Designing a nanobody against a VRR-NUC domain-containing protein

Target sequence: MRESDIQKKAMVALTKAGCKVFRANAGKFLSLDGQHVIQGLPNGFFDLFGFRVSDHQMFFIEMKTKKGRPRESQKRFHEMLTSCGVIHGIARSPEDAVKIVREELIGYGF

Starting nanobody: QVQLVESGGGLVQVGGSLRLSCVVSGSIKDLPKVGWYRQAPGKRREMVADINGFDVTNYAGSVKGRFTISRDNAKKTSYLQMNNVKPEDTGVYYCRLRGTASYWGQGTQVTVSS

A model of the two together, with the target as the first chain:
């Protein structure tokens, strides 16, 4: 199963679990007229972020295939989130994504 | 192989004070978020206080101003100072570590006598 398929299913599962979840766009982009470089979210930002509706706790989830490893910039993002006590982790399945949020895990999969 | 052991529970008179300790042992680098929860007889377990790696604290409204959570990262220990205790503070107090997994201690009984 491709990472994008797992990500789509994870977003559905998180929504069903009572979350609002969004895909993050990191890196640099060109404006529509091609004249400007637009800086998006910083490199290392995780694929998915959102909050639980019941208590507004934020979460950040990096999607990976079974073989995928976090990049160095993602490890730095994880370290920052850990020091701040923010729910986050690597999900390799929709079930992982829901587990990270429900168990309020900090650094799952790192 | 992470273990949490609570201590310091017991009998305390209304208006008194008690200090709980939670020692974390095993293969763990950091204490990303340590919390104290309690469960009174016939009630659900509820959050009492937690503290993160920047010493930012949160308290349940029912204990705010009376309880203080702290930690000693070198000793891998969290403390819950309970002041001006009330009968409703009676229950089993559990330490929780939120990290790559969620870990719980076995609990320590606090009984507030009138």
């Amino acid at each position: 199963m491709r990472e994008s398929d797992i990500q789509k299913k994870a977003m559905v599962a998180l929504t069903k679990a009572g979350c609002k979840v969004f895909r993050a766009n990191a890196g640099k982009f060109l404006s529509l007229d091609g004249q400007h470089v637009i800086q998006g979210l910083p490199n290392g930002f995780f694929d998915l972020f959102g909050f639980r509706v019941s208590d507004h706790q934020m979460f950040f989830i990096e999607m990976k295939t079974k073989k995928g490893r976090p990049r160095e910039s993602q490890k730095r993002f994880h370290e920052m989130l850990t020091s701040c006590g923010v729910i986050h982790g690597i999900a390799r399945s929709p079930e992982d994504a829901v587990k990270i949020v429900r168990e309020e895990l900090i650094g799952y999969g790192f | 192989q992470v273990q949490l052991v609570e201590s310091g529970g017991g009998l305390v008179q209304v208006g008194g004070s008690l200090r709980l300790s939670c020692v974390v042992s095993g293969s763990i680098k950091d204490l990303p978020k340590v919390g104290w929860y309690r469960q009174a007889p016939g009630k659900r377990r509820e959050m009492v206080a937690d503290i993160n790696g920047f010493d930012v604290t949160n308290y349940a409204g029912s204990v705010k101003g009376r309880f203080t959570i702290s930690r000693d990262n070198a000793k891998k220990t969290s403390y819950l100072q309970m002041n001006n205790v009330k009968p409703e503070d009676t229950g089993v107090y559990y330490c929780r570590l939120r990290g790559t997994a969620s870990y719980w201690g076995q609990g320590t009984q606090v009984t507030v006598s009138s």

The site spans target helix residues Thr82 to Cys84 and an acidic and hydrophobic stretch from Glu103 to Gly107. The nanobody's first two binding loops, CDR1 and CDR2, meet the former, while CDR3 follows the latter. Numbering runs sequentially along each chain, and residues belong to the binder unless marked as the target's. All structures and outcomes here are computed, not measured. Each variant is made from, and compared with, the best design so far.

Problem: In CDR3, Thr100 makes a backbone hydrogen bond with target Ile106 and rests against target Gly107, while Ser102 grazes target Glu103 and Leu105. Is T100I/S102W affinity-enhancing, affinity-reducing or affinity-neutral?

Solution: Strongly affinity-reducing, by prediction. No reliable binding pose emerges. The added bulk may crowd the loop, though either mutation could be responsible.

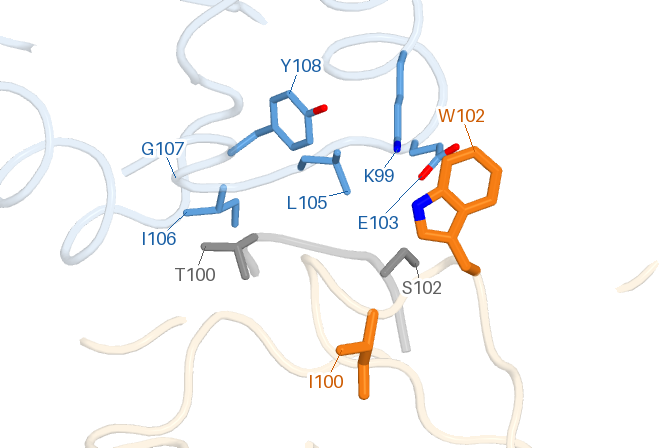
T100I/S102W overlaid on the earlier pose near target Glu103 and Leu105 to Tyr108, with old side chains gray, new ones orange and target residues blue. Throughout, dashed lines are the polar contacts of just the one model drawn; the text goes by what most predictions agree on, which may be fewer bonds.

Problem: Asn52 in CDR2 touches target Cys84 and hydrogen-bonds to its backbone. Arg96 in CDR3 bonds to the target's Glu103 backbone and forms a salt bridge with its Glu104. If we introduce N52D/R96P, should we expect improvement?

Solution: No, expect a steep decline. The complex cannot be placed with confidence. Both mutations remove side-chain hydrogen-bond donors, and proline cannot form the salt bridge, so both are suspects.

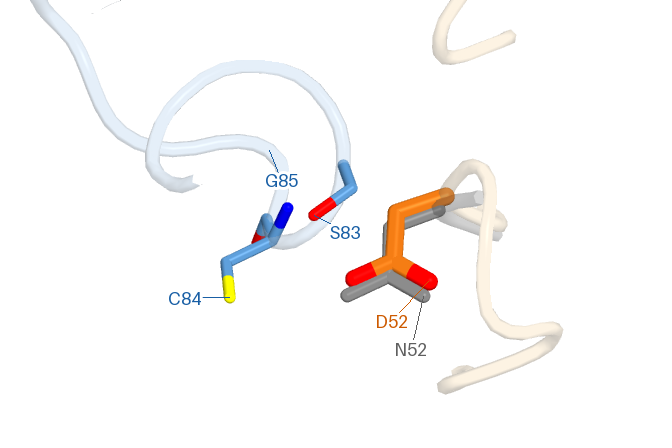
N52D overlaid on the earlier pose beside target Ser83, Cys84 and Gly85.

Problem: Gly99 in CDR3 pairs with target Ile106 through a backbone hydrogen bond. How would binding shift with G99T?

Solution: It is predicted to strengthen, and G99T is kept. The same bond remains, so contacts do not explain the gain. A small polar side chain may steady a loop that glycine leaves flexible.

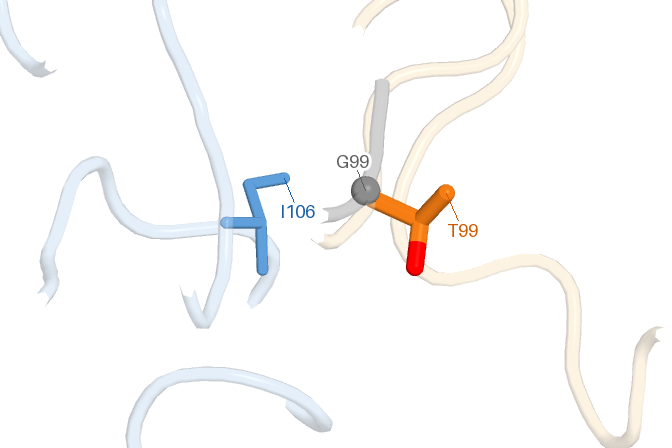
G99T beside target Ile106.

Problem: Arg98 in CDR3 lies against target Glu104 and Ile106, holding the glutamate by both a salt bridge and a hydrogen bond to its backbone. Thr99 bonds to target Ile106. Does R98E/T99V undermine the best design so far?

Solution: Yes, severely, the prediction says. No dependable pose is found. Repulsion between Glu98 and target Glu104 is plausible, although losing the threonine hydroxyl may also matter.

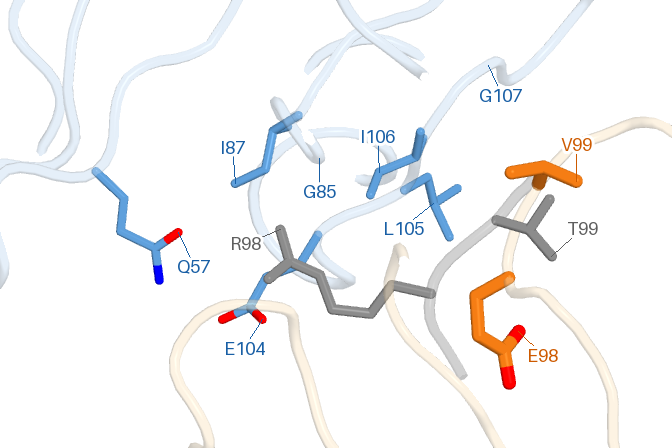
R98E/T99V near target Glu104 and Ile106.

Problem: Consider Arg98 alone, with its contacts to target Glu104 and Ile106. What is the effect of R98K on binding?

Solution: Negative, as modelled. Lysine retains the packing and salt bridge but loses the bond to the target's Glu104 backbone. Charge alone seems insufficient: arginine's branched tip can donate hydrogen bonds to several partners at once.

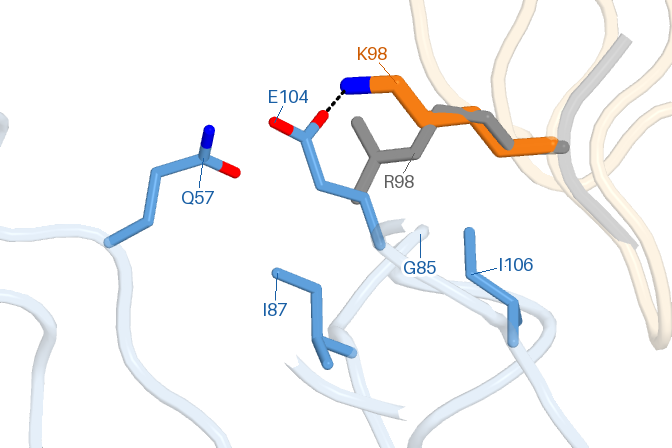
R98K near target Ile87, Glu104 and Ile106.

Problem: Thr99 meets target Ile106 backbone to backbone. Can you tell whether T99I damages the interface?

Solution: Yes, predicted binding suffers badly, and the pose becomes uncertain. Isoleucine branches like threonine but is larger and lacks a hydroxyl, suggesting that size or polarity matters here.

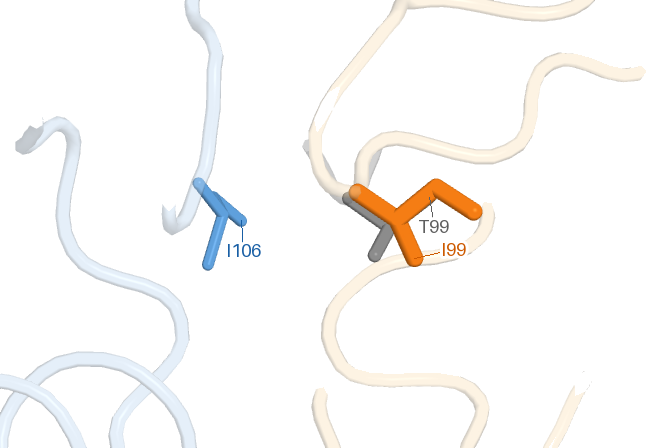
T99I beside target Ile106.

Problem: Arg98 engages target Glu104 and Ile106, while Thr100 bonds to target Ile106 and now touches target Gly107 and Tyr108. Does R98S/T100S enhance affinity, reduce it or leave it unchanged?

Solution: Predicted affinity falls. Ser98 exchanges arginine's contacts for a hydrogen bond to the target's Glu103 backbone, Ser100 keeps only its backbone bond, and Lys33 leaves target Gly85. The shorter side chains probably cover too little surface.

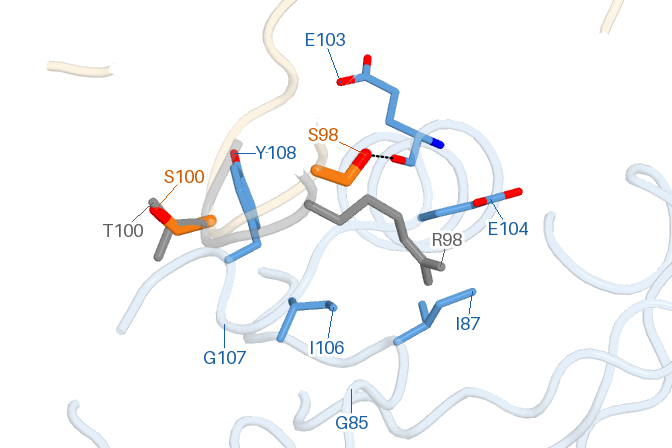
R98S/T100S near target Glu103, Glu104 and Ile106 to Tyr108.

Problem: Phe54 in CDR2 sits against target Ser83 and Cys84, and Ala101 in CDR3 brushes target Leu105. Should we expect F54L/A101G to improve the binder?

Solution: Yes, a large improvement is expected, and both mutations carry forward. Leu54 preserves the packing and adds a backbone hydrogen bond with target Ser83, while Gly101 still only brushes the target. Leucine may fit the helix more closely, but the two contributions cannot be separated.

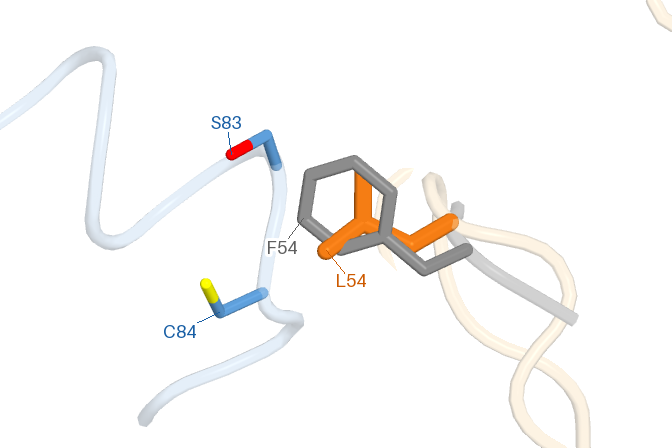
F54L beside target Ser83 and Cys84.

Problem: Thr99 bonds to the target's Ile106 backbone, and Gly101 scarcely reaches its Leu105. How would binding respond to T99L/G101Y?

Solution: It is predicted to weaken sharply. Unchanged contacts leave the cause unclear. The larger side chains may strain CDR3 without gaining anything in return.

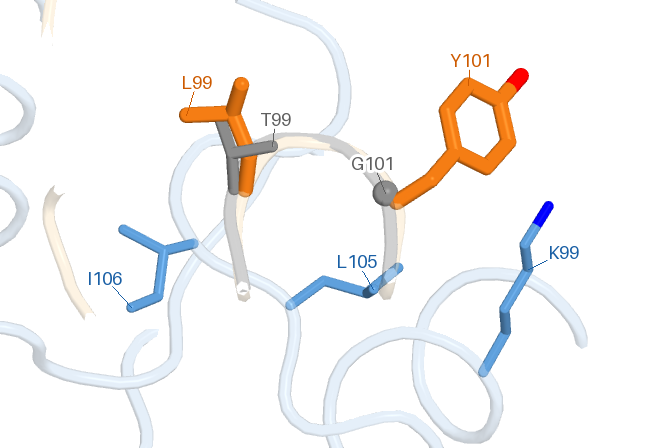
T99L/G101Y near target Leu105 and Ile106.

Problem: Thr99 and Thr100 both pair with the target's Ile106 backbone, and Thr100 touches its Gly107 and Tyr108. Does T99H/T100L undermine this arrangement?

Solution: Yes, the computed setback is large. Both backbone bonds survive, and only the contact with target Tyr108 goes. That explains little, but the result fits a dislike of bulk at position 99.

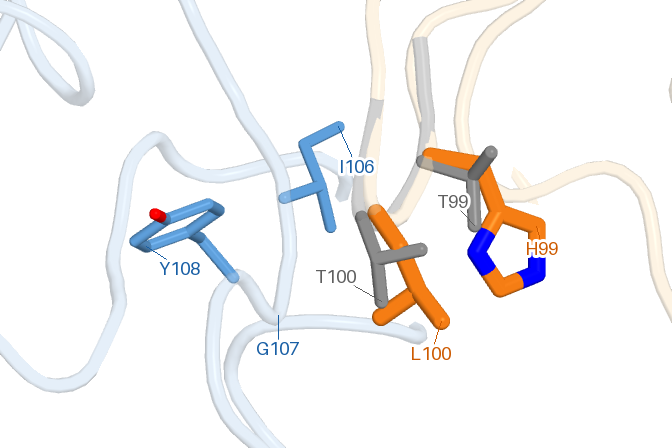
T99H/T100L beside target Ile106, Gly107 and Tyr108.

Problem: Pro32 in CDR1 contacts target Thr82 and Ile106, and Gly53 in CDR2 makes a backbone hydrogen bond with target Ser83. How does P32A/G53L affect binding?

Solution: Positively, by prediction, so both are adopted. Ala32 retains only target Ile106, while Leu53 trades the backbone bond for packing against target Thr82 and Ser83. Lys29 in CDR1 gains hydrogen bonds to the target's His78 and Phe110 backbone, though Thr100 leaves target Tyr108. Together, the mutations may let both loops settle better around the helix.

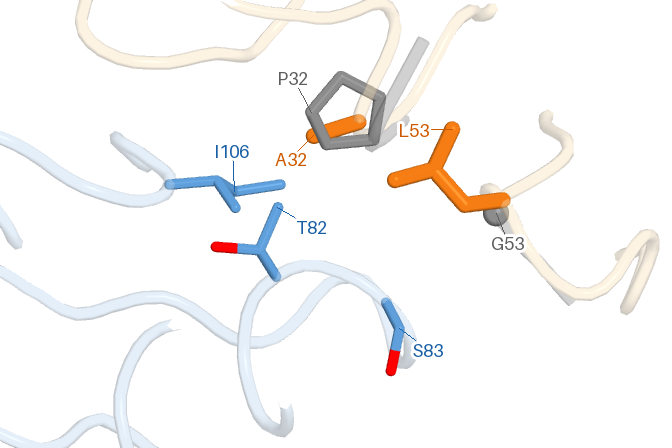
P32A/G53L near target Thr82, Ser83 and Ile106.

Problem: Ala32 rests on target Ile106, and Leu53 on target Thr82 and Ser83. Would A32M/L53I damage the interface?

Solution: Yes, modelled binding suffers greatly, with no trustworthy pose. Methionine may be too long, or isoleucine's branch near the backbone may fit poorly.

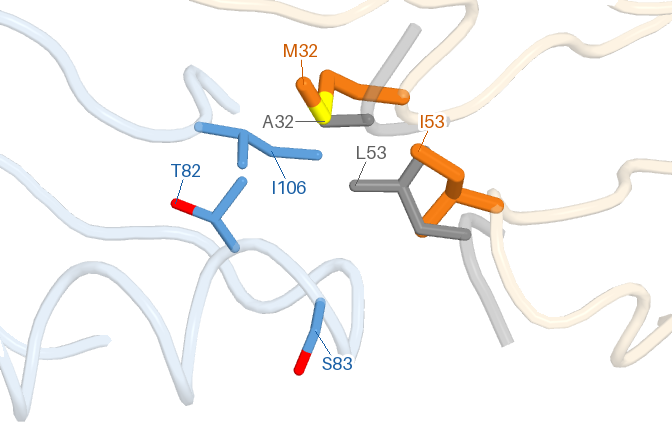
A32M/L53I near target Thr82, Ser83 and Ile106.

Problem: Lys29 hydrogen-bonds to target His78 and Phe110, while Thr100 bonds to target Ile106 and touches target Gly107. Is K29F/T100W enhancing, reducing or neutral for affinity?

Solution: Reducing, as computed. Phe29 finds no lasting contact, and Trp100 keeps just the backbone bond. Lys33 replaces Ala32 against target Ile106 and Leu53 gains a backbone bond with target Ser83, but Arg98 loses its salt bridge. The lost polar contacts probably outweigh the gains.

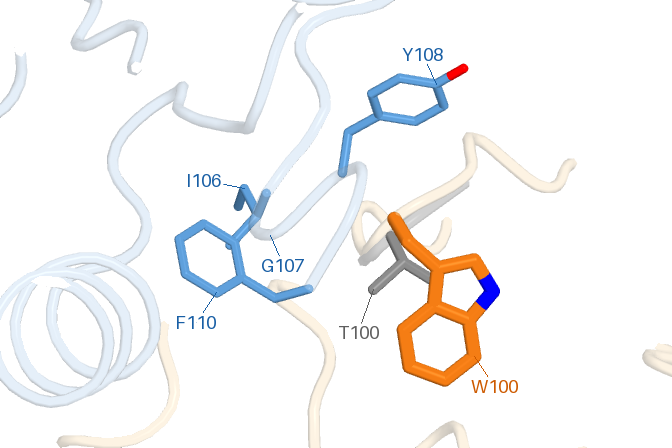
T100W near target Ile106, Gly107, Tyr108 and Phe110.

Problem: Asp30 in CDR1 grazes target Thr82, and Thr100 contacts target Ile106 and Gly107. If we introduce D30N/T100E, should the binder improve?

Solution: No, expect no meaningful change, so the earlier design stays. Asn30 remains marginal, and Glu100 keeps the backbone bond. Contact with target Gly107 and the bond from Lys29 to target His78 both disappear, suggesting that neither is essential.

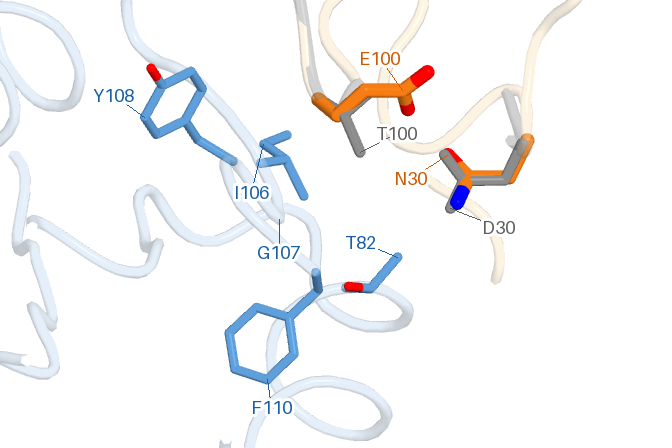
D30N/T100E near target Thr82, Ile106 and Gly107.

Problem: Arg96 bonds to the target's Glu103 backbone and pairs with its Glu104. How would binding shift with R96Y?

Solution: It is predicted to weaken. Uncharged Tyr96 makes no persistent contact, and Arg98 also loses its bond to the target's Glu104 backbone. The two arginines appear to support each other at this acidic patch.

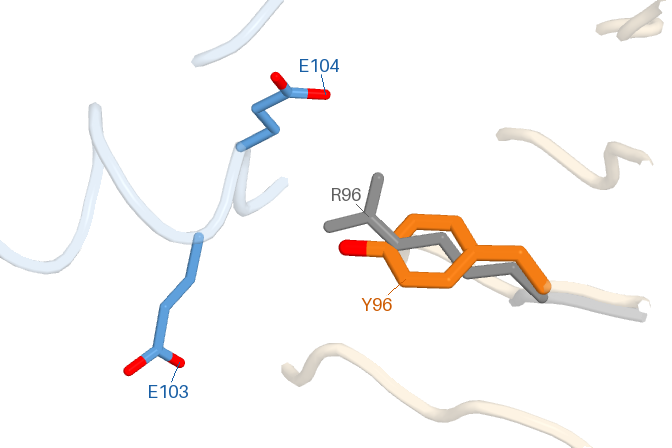
R96Y beside target Glu103 and Glu104.

Problem: Asn52 touches target Cys84 and bonds to its backbone. Does N52R undermine what the best design so far does well?

Solution: Yes, heavily, according to the prediction. Arg52 still touches target Cys84 but bonds to the target's Ser83 backbone instead. Leu54 loses its packing against that serine, while Ser102 gains contact with target Glu103. The long side chain probably displaces CDR2.

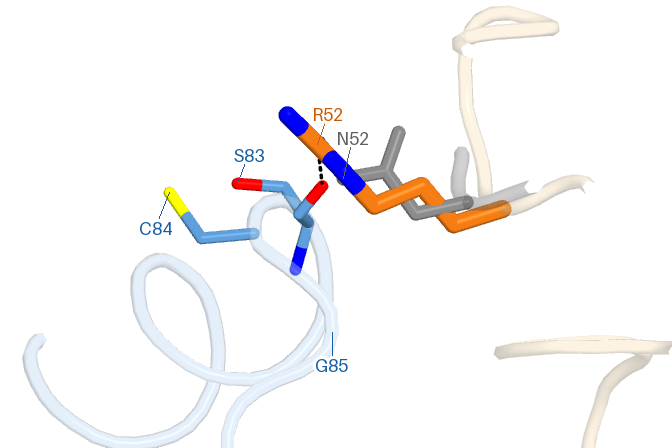
N52R beside target Ser83, Cys84 and Gly85.

Problem: Ala32 contacts target Ile106, while Leu53 covers target Thr82 and Ser83. What is the effect of A32L/L53M on binding?

Solution: Strongly negative, as predicted. Leu32 switches to target Thr82, Met53 retains only target Ser83, and Lys29 loses both hydrogen bonds. Lys33 and Thr100 pick up target Ile106 and Tyr108, respectively. Bulk at position 32 may push CDR1 aside, though Met53 could share the blame.

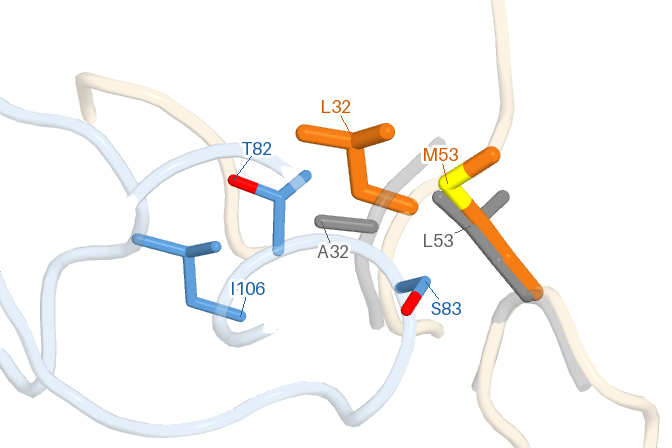
A32L/L53M near target Thr82, Ser83 and Ile106.

Problem: Leu54 lies against target Ser83 and Cys84, and Thr100 bonds to target Ile106 while touching target Gly107. Can you tell whether L54Q/T100P damages the interface?

Solution: Yes, predicted binding suffers. Polar Gln54 loses target Cys84. Pro100 still touches target Gly107 but loses the backbone bond, probably because proline has no amide hydrogen to donate. Either loss could contribute.

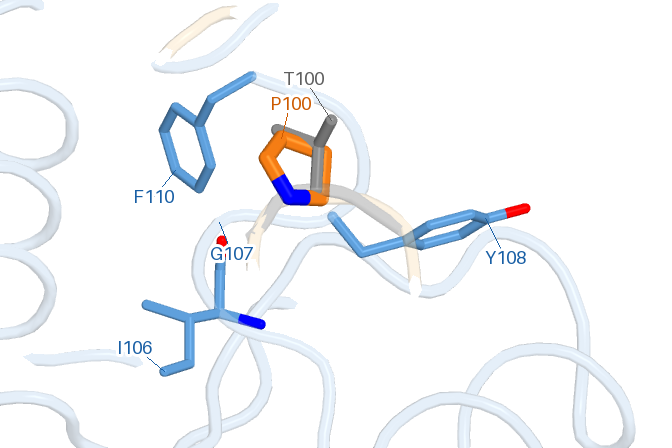
T100P near target Ile106, Gly107 and Tyr108.

Problem: Thr100 contacts target Ile106 and Gly107, and Ser102 skims target Glu103 and Leu105. Would you class T100I/S102R as affinity-enhancing, affinity-reducing or affinity-neutral?

Solution: Strongly affinity-reducing in the model, with no convincing pose. As with T100I/S102W, the cause could be isoleucine at 100, bulk at 102, or both.

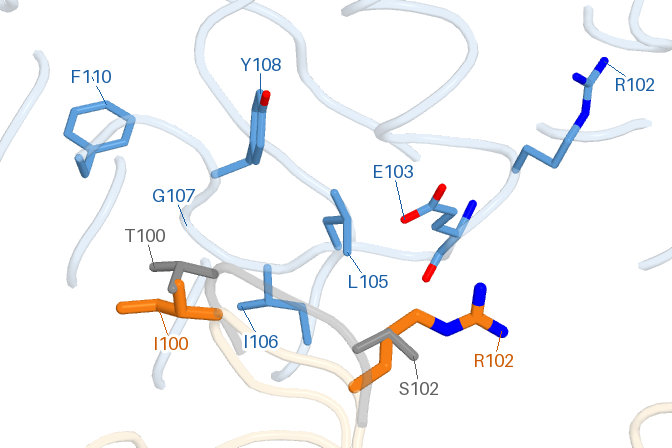
T100I/S102R near target Arg102, Glu103 and Leu105 to Tyr108.

The best design overall carries P32A/G53L/F54L/G99T/A101G. Its interface is confidently modelled, and its predicted binding is far better than the starting nanobody's.

Final sequence: QVQLVESGGGLVQVGGSLRLSCVVSGSIKDLAKVGWYRQAPGKRREMVADINLLDVTNYAGSVKGRFTISRDNAKKTSYLQMNNVKPEDTGVYYCRLRTTGSYWGQGTQVTVSS

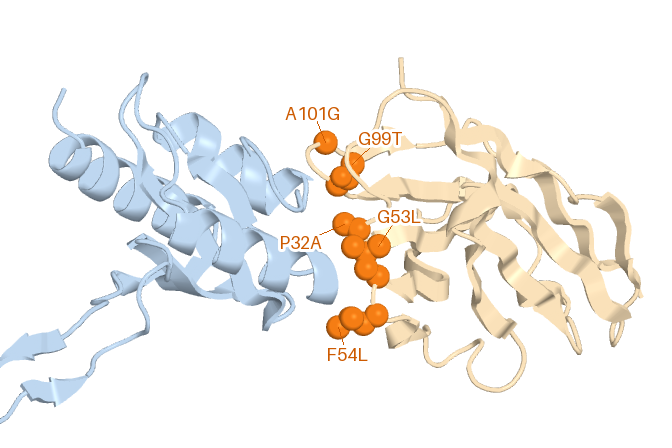
The final complex, with the target pale blue, the binder pale orange and side chains that differ from the start as orange spheres.

At the target's Glu103 and Glu104, the predictions favor arginines at binder positions 96 and 98, supplying both charge and hydrogen bonds. Along target Ile106, they favor backbone pairing from positions 99 and 100, with small, polar threonine at 99. Position 100 can accept glutamate, at least alongside D30N. At target Thr82 to Cys84, they favor a short hydrogen-bonding Asn52 and leucines at 53 and 54 for packing. A small Ala32 against target Ile106 and Lys29 reaching target His78 and Phe110 complete the interface.

The predictions argue against replacing either arginine, even with lysine at 98, and against arginine at 52 or side chains larger than threonine at 99. Bulk at 32, 101 or 102 and proline at 100 also look best avoided, although each appears only alongside another mutation.